# Mutations in a nanobody directed at a putative actinomycete acetyltransferase

Target, a putative acetyltransferase from Actinomycetes: MTHRARGRGLTARAAATVAQWALTERGLERLELGHRVNNPASGAVARAAGFVKEGTERGKFLIDGQRFDVDTYGRLRTDPAPAFDSLPLRAGE

Starting nanobody, with residues numbered sequentially along the chain: QVQLVESGGGLVQAGGSLRLSCAASGSIPNIIEEGWYRQAPGKQRELVAAIFPIHILNYADSVKGRFTLSRDNAKNTVYLQMNSLKPEDTAVYYCNVLTDGDYWGQGTQVTVSS

Predicted complex (target, then binder):
């Protein structure tokens, strides 16, 4: 099982698919994404999914007595869609 | 069968804060969306805040900057921190989880007095 190669591509495609669905089918106008700095792959996924970095909130999360910075990203319905093939969200929809 | 248990509602003065909790009674695989809706008497139910996979978030314009949605994966619980509450935030708040099914809590009343 080659989960390492599959996981990276699928995660970026999943994020792009969710964002596109939320902005079109759900009709939302703005999405936000924040990730803790102890999850460094999330920034790359956010950018690949068409999100734009908007800032860093210092010490936003307290986890097990430790404060973590959070990078923040936004995506608007009017932003260009990234060039990813969509994945199904639910069967029969 | 998943059950959603809401808590944290109540009566609060304008400018106050409440924290709503929504705990799932079982494991919920393949969540597409989870969050909070609210419905005031005589109004349509409206989305307040939602979390999608990979920590993608949406907030209604009327609550942006005042409400914060978060998830504790270890406790399988979603929180809505509501700050700077206004009388117009008065409503029944419903927890919602969308997966291969659409699950709703029973609702918790939030009343903000002026």
């Amino acid at each position: 099982m080659t989960h390492r190669a599959r996981g990276r591509g699928l995660t970026a495609r999943a994020a792009a698919t969710v964002a596109q669905w939320a902005l079109t089918e759900r009709g939302l106008e703005r999405l936000e994404l924040g990730h803790r700095v102890n999850n460094p792959a999330s920034g790359a996924v956010a950018r690949a999914a068409g999100f734009v970095k908007e800032g860093t909130e210092r010490g936003k999360f307290l986890i097990d007595g430790q404060r973590f910075d959070v990078d923040t990203y936004g995506r608007l319905r009017t932003d260009p869609a990234p060039a990813f093939d969509s994945l199904p969200l639910r069967a029969g929809e | 069968q998943v059950q959603l248990v809401e808590s944290g509602g109540g009566l609060v003065q304008a400018g106050g804060s409440l924290r709503l909790s929504c705990a799932a009674s079982g494991s919920i695989p393949n969540i597409i969306e989870e969050g909070w809706y609210r419905q005031a008497p005589g109004k349509q139910r409206e989305l307040v805040a939602a979390i999608f996979p990979i920590h993608i978030l949406n907030y209604a314009d009327s609550v942006k900057g005042r409400f914060t949605l978060s998830r504790d994966n270890a406790k399988n619980t979603v929180y809505l921190q509501m700050n700077s509450l206004k009388p117009e935030d008065t409503a029944v708040y419903y927890c919602n989880v969308l997966t291969d099914g659409d699950y709703w809590g029973q609702g918790t009343q939030v009343t903000v007095s002026s």

All structures and effects on binding were computed by prediction, and none was measured.

## P53→Y/G101→D

In the nanobody's CDR2, P53 rested on V18 of a target helix, while G101 in CDR3 made no consistent contact. The mutations were predicted to diminish binding sharply, and the mutant could not be placed reliably. Tyrosine may have crowded the helix or loosened a loop shaped by proline, although the aspartate could also have contributed.

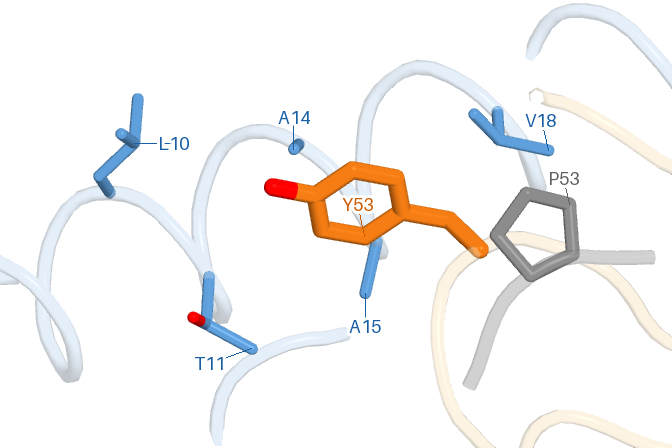
P53→Y near target A14, A15 and V18, with the old side chain gray, the new one orange and target residues blue. In every panel, a dashed line is a polar contact in that particular model; the text goes by what most predictions agree on, which may be fewer bonds.

## F52→I/L98→I

F52 in CDR2 lay against target V18, W21, A22 and L28, and L98 in CDR3 grazed target W21. Predicted affinity was far lower than for the starting design, with no dependable binding mode. Isoleucine probably could not cover the hydrophobic patch spanned by the ring.

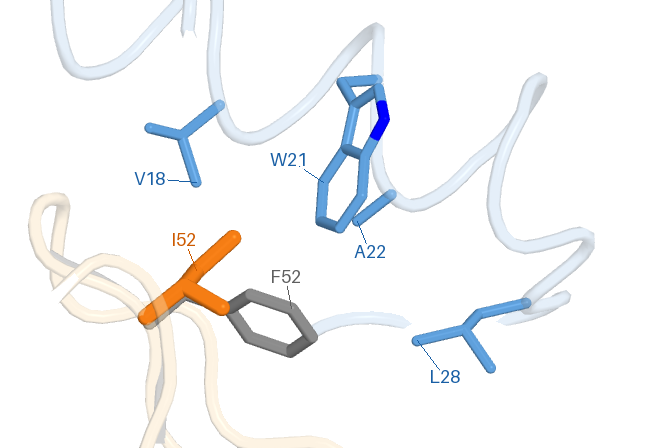
F52→I, overlaid on the earlier pose, with target V18, W21, A22 and L28.

## N58→A/Y59→D

N58 in CDR2 contacted target L28 and hydrogen-bonded to the backbone of target R30, while Y59 lay against target E32. A large drop in affinity was predicted, and the mutant's position was uncertain. Alanine cannot form a side-chain hydrogen bond, and aspartate may have been repelled by target E32.

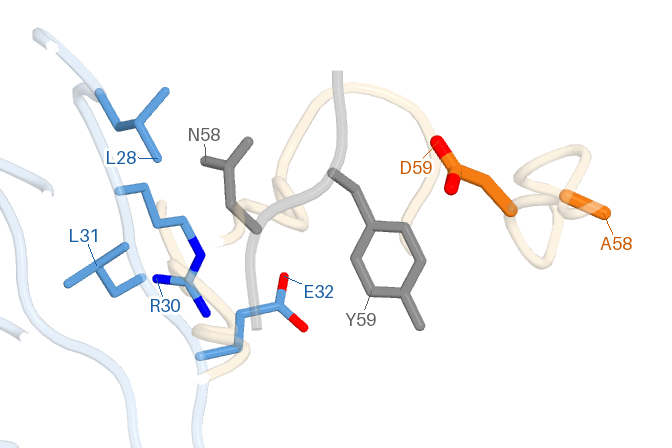
N58→A/Y59→D, overlaid on the earlier pose, with target L28, R30 and E32.

## F52→V/Y59→E

These mutations replaced the ring covering the target's V18 patch and the tyrosine beside target E32. They were predicted to diminish binding greatly, leaving no credible complex. Lost hydrophobic coverage and an acid facing another acid were both plausible causes.

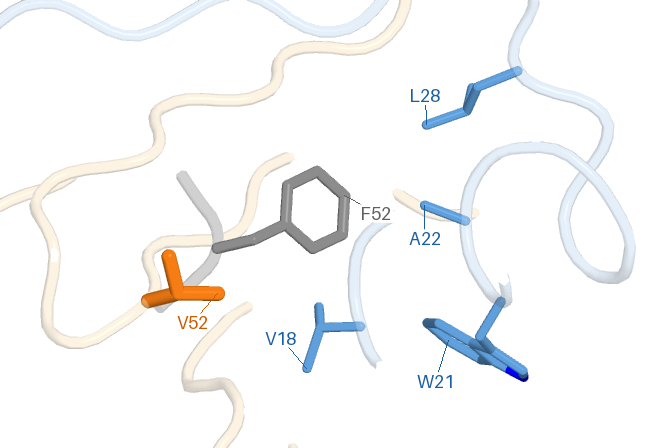
F52→V with target V18, W21, A22 and L28.

## I56→H/N58→Y

I56 in CDR2 sat among target V18, L31, L33 and F51, and N58 bonded to the target R30 backbone. Predicted affinity fell steeply, and no reliable orientation emerged. Histidine was probably too polar for that hydrophobic site, or tyrosine too large beside the target strand.

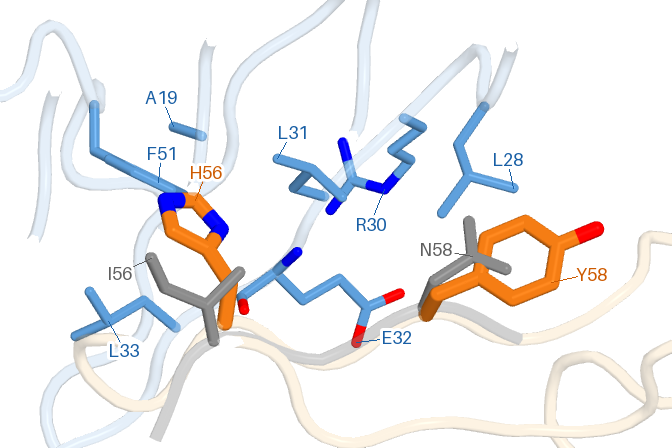
I56→H/N58→Y, overlaid on the earlier pose, with target R30, L31, L33 and F51.

## I32→L/N58→S

I32 in CDR1 contacted target W21 and R90, while N58 met target L28 and the R30 backbone. This pair was predicted to boost binding, and the mutant became the current lead. L32 additionally reached target L89, and S58 kept the hydrogen bond without touching L28. Leucine's different branching or serine's compactness may have improved the fit.

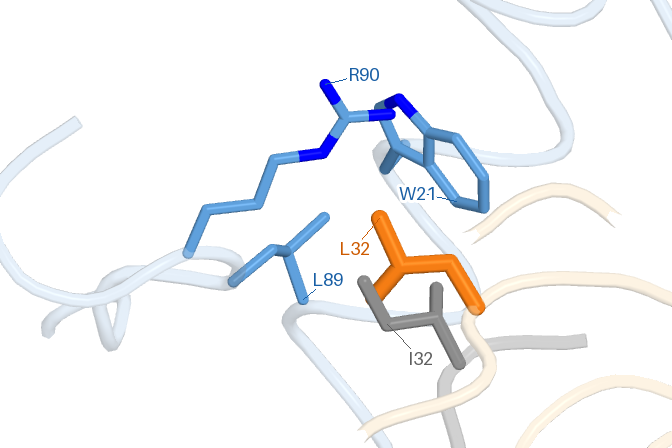
I32→L with target W21, L89 and R90.

## E33→L/L98→V

In the current lead, E33 of CDR1 formed a salt bridge with target R26, and L98 leaned on target W21. Predicted affinity was essentially unchanged, so neither mutation was kept. Both new side chains contacted W21, and the leucine also touched R26. Nanobody N96 and D102 gained a hydrogen bond and a salt bridge to R26, perhaps compensating for the lost glutamate, while I56 lost contact with target V18.

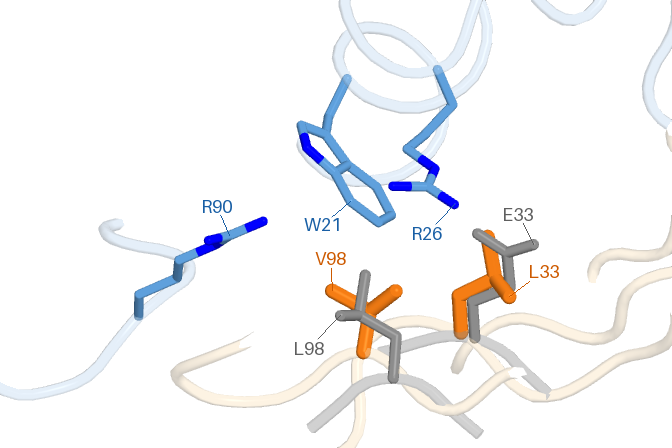
E33→L/L98→V with target W21, R26 and R90.

## L98→V

Here only the leucine against target W21 was replaced. Predicted affinity was higher, making this mutant the current lead. V98 still contacted W21, and nanobody E33 now did too. Target R26 lost its hydrogen bond to framework Y37 but gained N96 and D102 as partners. The shorter side chain may have let its neighbors settle around W21 and R26, a benefit that E33→L had apparently offset in the previous mutant.

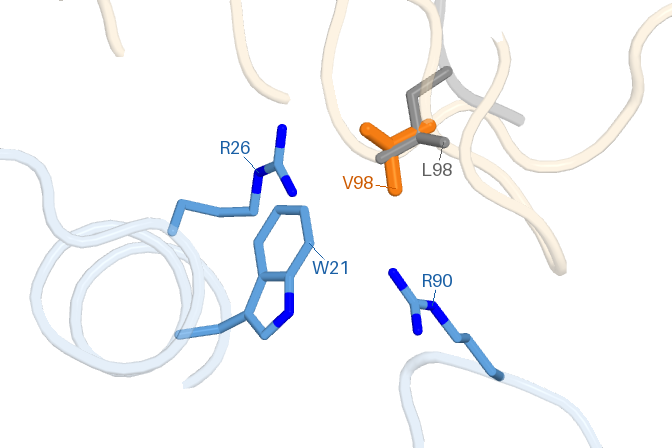
L98→V with target W21, R26 and R90.

## P53→T/S58→T

P53 rested on target V18, and S58 bonded to the target R30 backbone. Relative to the current lead, predicted affinity was much lower. T58 kept the bond and touched target L28, but T53 only brushed V18. Nanobody I56 also lost V18, and D102 lost target R26. Proline's removal or threonine's extra methyl at 58 may have shifted CDR2.

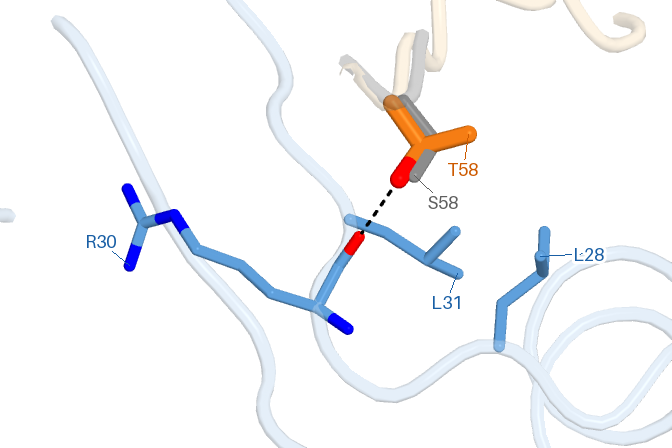
S58→T with target L28, R30 and L31.

## S58→Q/Y59→F

S58 supplied the bond to the target R30 backbone, whereas Y59 now scarcely reached target E32. The mutations were predicted to diminish binding severely, and the complex could not be modelled with confidence. Glutamine may have been too long to preserve the bond, though loss of the tyrosine hydroxyl was not tested separately.

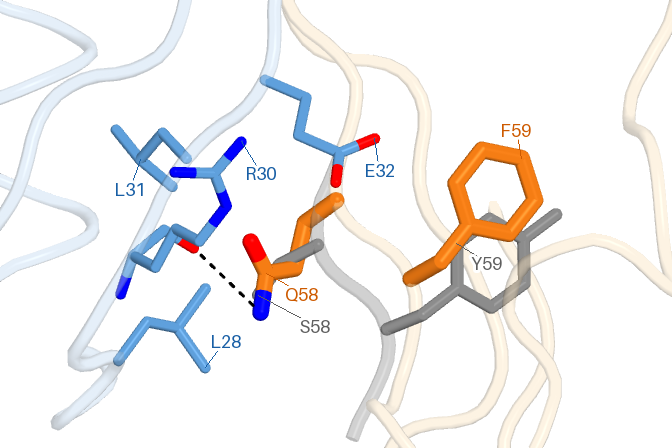
S58→Q/Y59→F with target L28, R30, L31 and E32.

## F52→Y/T99→P

F52 covered target V18, W21, A22 and L28, and the backbone of T99 in CDR3 hydrogen-bonded to target R90. The mutant had lower predicted affinity than the current lead. Both positions kept their contacts, but nanobody I56, N96 and V98 lost theirs with target V18, R26 and W21, respectively. A hydroxyl in the hydrophobic patch, or a proline constraining CDR3, could have caused this shift.

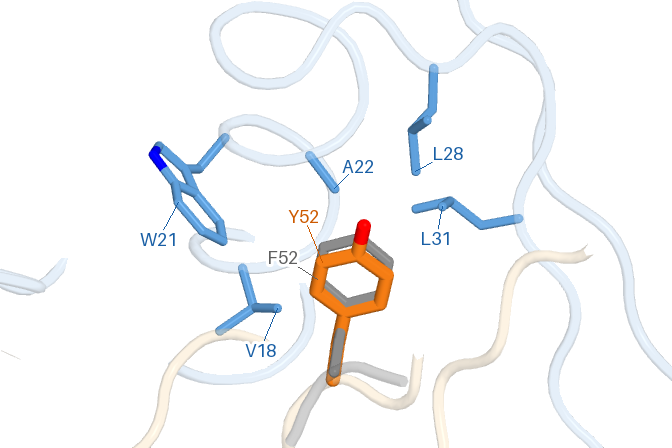
F52→Y with target V18, W21, A22, L28 and L31.

## F52→V/S58→I

The original residues covered the target's V18 patch and bonded to its R30 backbone. Predicted affinity dropped far below that of the current lead, with no trustworthy arrangement of the two proteins. Valine probably underfilled the patch, and isoleucine offered no side-chain hydrogen bond.

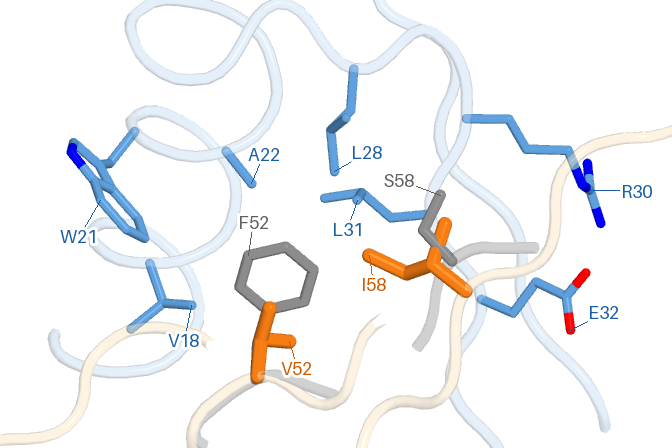
F52→V/S58→I, overlaid on the earlier pose, with target V18, W21, A22, L28 and R30.

## L32→F/F52→G

L32 contacted target W21, L89 and R90, and F52 lay on the patch adjoining W21. The pair was predicted to diminish binding drastically, and the mutant found no well-defined position. Glycine presumably left a cavity that a ring at 32 could not make up for.

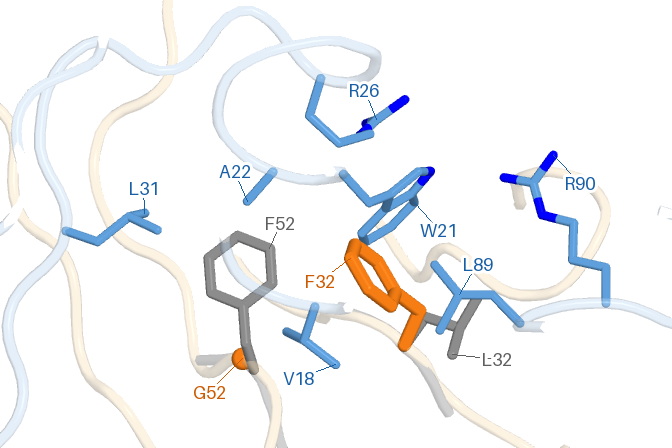
L32→F/F52→G, overlaid on the earlier pose, with target V18, W21, A22, L89 and R90.

## I54→F/L57→T

In CDR2, I54 touched target A14 and A15, and L57 formed a backbone-to-backbone hydrogen bond with target E32. Predicted affinity rose, and this mutant became the current lead. F54 extended its contacts to target T11 and V18, while I56 gave up V18 and T57 preserved the backbone bond. The small alanines probably left room for a ring along the helix, although threonine's preference for strands may also have helped.

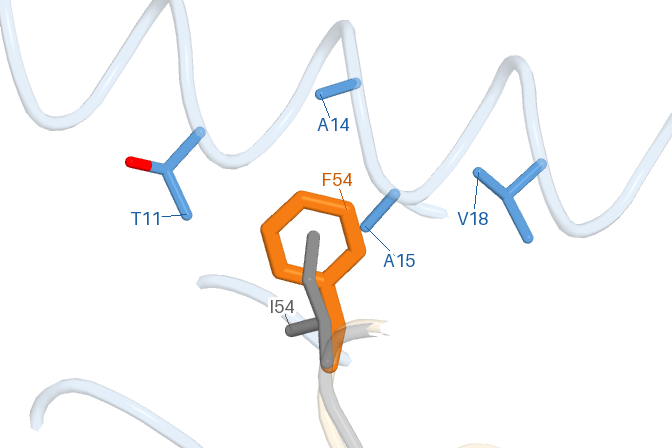
I54→F with target T11, A14, A15 and V18.

## F52→W/V98→A

F52 occupied the patch formed by target V18, W21, A22 and L28, and V98 contacted W21. The mutant's predicted affinity was far lower. W52 additionally reached target L31, but A98 only grazed target R26 and R90. Nanobody L32 lost W21, and F54 lost V18. The larger ring may have displaced its neighbors, or alanine may have left W21 poorly covered.

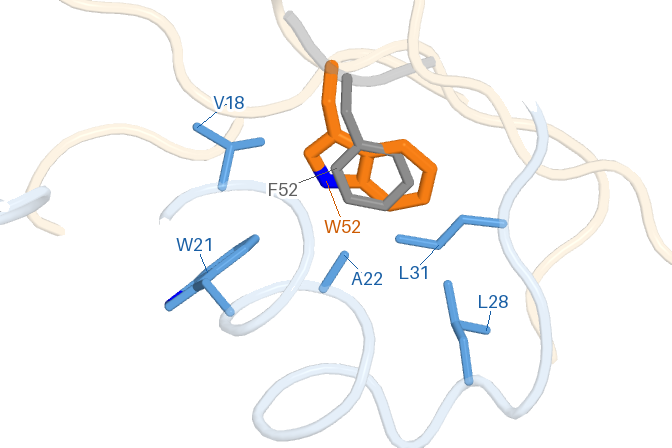
F52→W with target V18, W21, A22, L28 and L31.

## E33→L/T57→R

E33 touched target W21 and paired with target R26, while T57 bonded to target E32 through the backbone. The predicted effect on binding was negligible, and the current lead was retained. Leucine contacted both W21 and R26, and arginine kept the backbone bond without forming a salt bridge. Any cost of losing the glutamate was apparently small or balanced by the arginine.

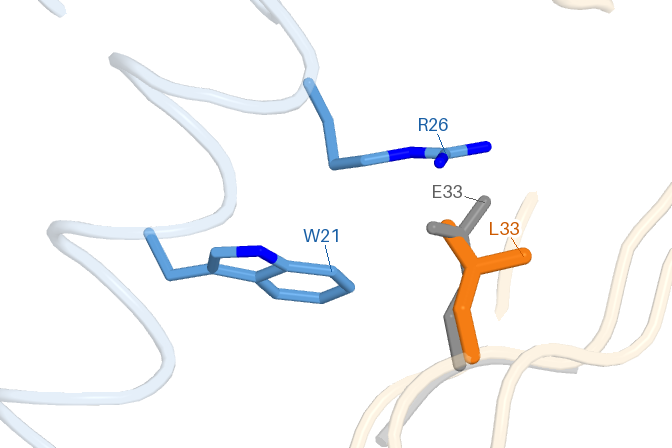
E33→L with target W21 and R26.

## L32→Y/I56→L

L32 lay against target W21, L89 and R90, and I56 against target L31, L33 and F51. These mutations were predicted to diminish binding substantially. Y32 kept its contacts and added a hydrogen bond to the L89 backbone. L56 exchanged target L31 for A19, and nanobody F52 now touched L31. The contacts did not clearly explain the loss, though isoleucine's shape may have suited the strand better.

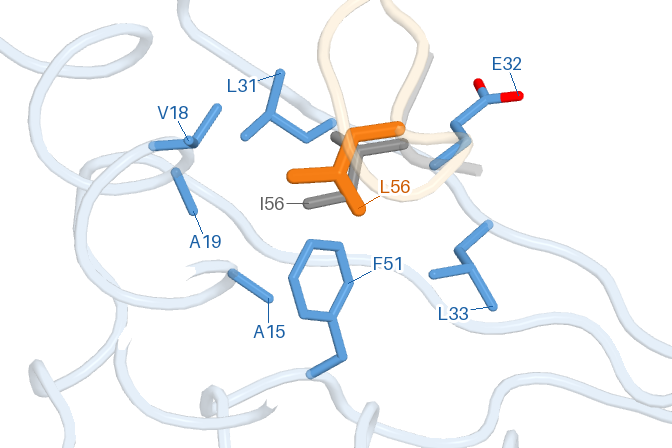
I56→L with target A19, L31, L33 and F51.

## Final design

The best design carried I32→L/I54→F/L57→T/N58→S/L98→V. Its predicted affinity was far higher than that of the starting nanobody, and its interface was modelled with moderate confidence.

Final sequence: QVQLVESGGGLVQAGGSLRLSCAASGSIPNILEEGWYRQAPGKQRELVAAIFPFHITSYADSVKGRFTLSRDNAKNTVYLQMNSLKPEDTAVYYCNVVTDGDYWGQGTQVTVSS

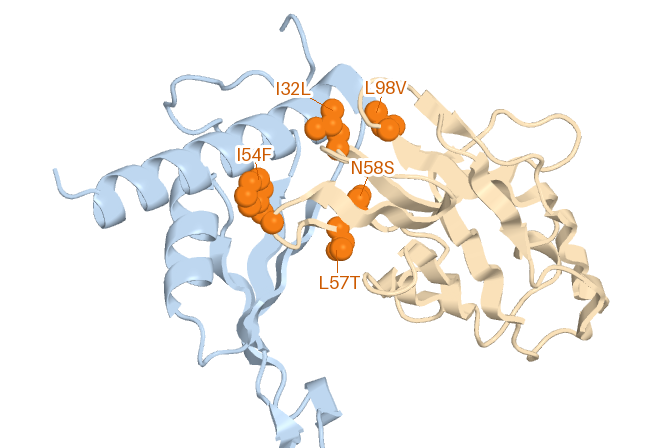
The final complex, with the target pale blue, the nanobody pale orange and side chains that differ from the start as orange spheres.

## What the predictions favored against this target

The predictions favored a hydrophobic CDR2 against the target helix and strand. F52 covered target V18, W21, A22 and L28, P53 rested on V18, F54 lay along the helix from T11 to V18, and I56 met target L31, L33 and F51. Along the strand, position 57 bonded to target E32 through its backbone and accepted varied side chains, whereas a small polar serine at 58 suited the target R30 backbone. Framework K64 added a salt bridge to target E32.

Around target W21, moderately sized aliphatic residues were preferred, namely leucine at 32 and valine at 98. Target R26 had polar partners in E33 and N96, although leucine at 33 was tolerated, and the T99 backbone bonded to target R90.

The predictions argued against replacing F52, P53 or I56, and against rings at 32, bulky or nonpolar residues at 58, and acids at 59. These warnings came from paired mutations, so individual effects remained uncertain; only L98→V was tested alone.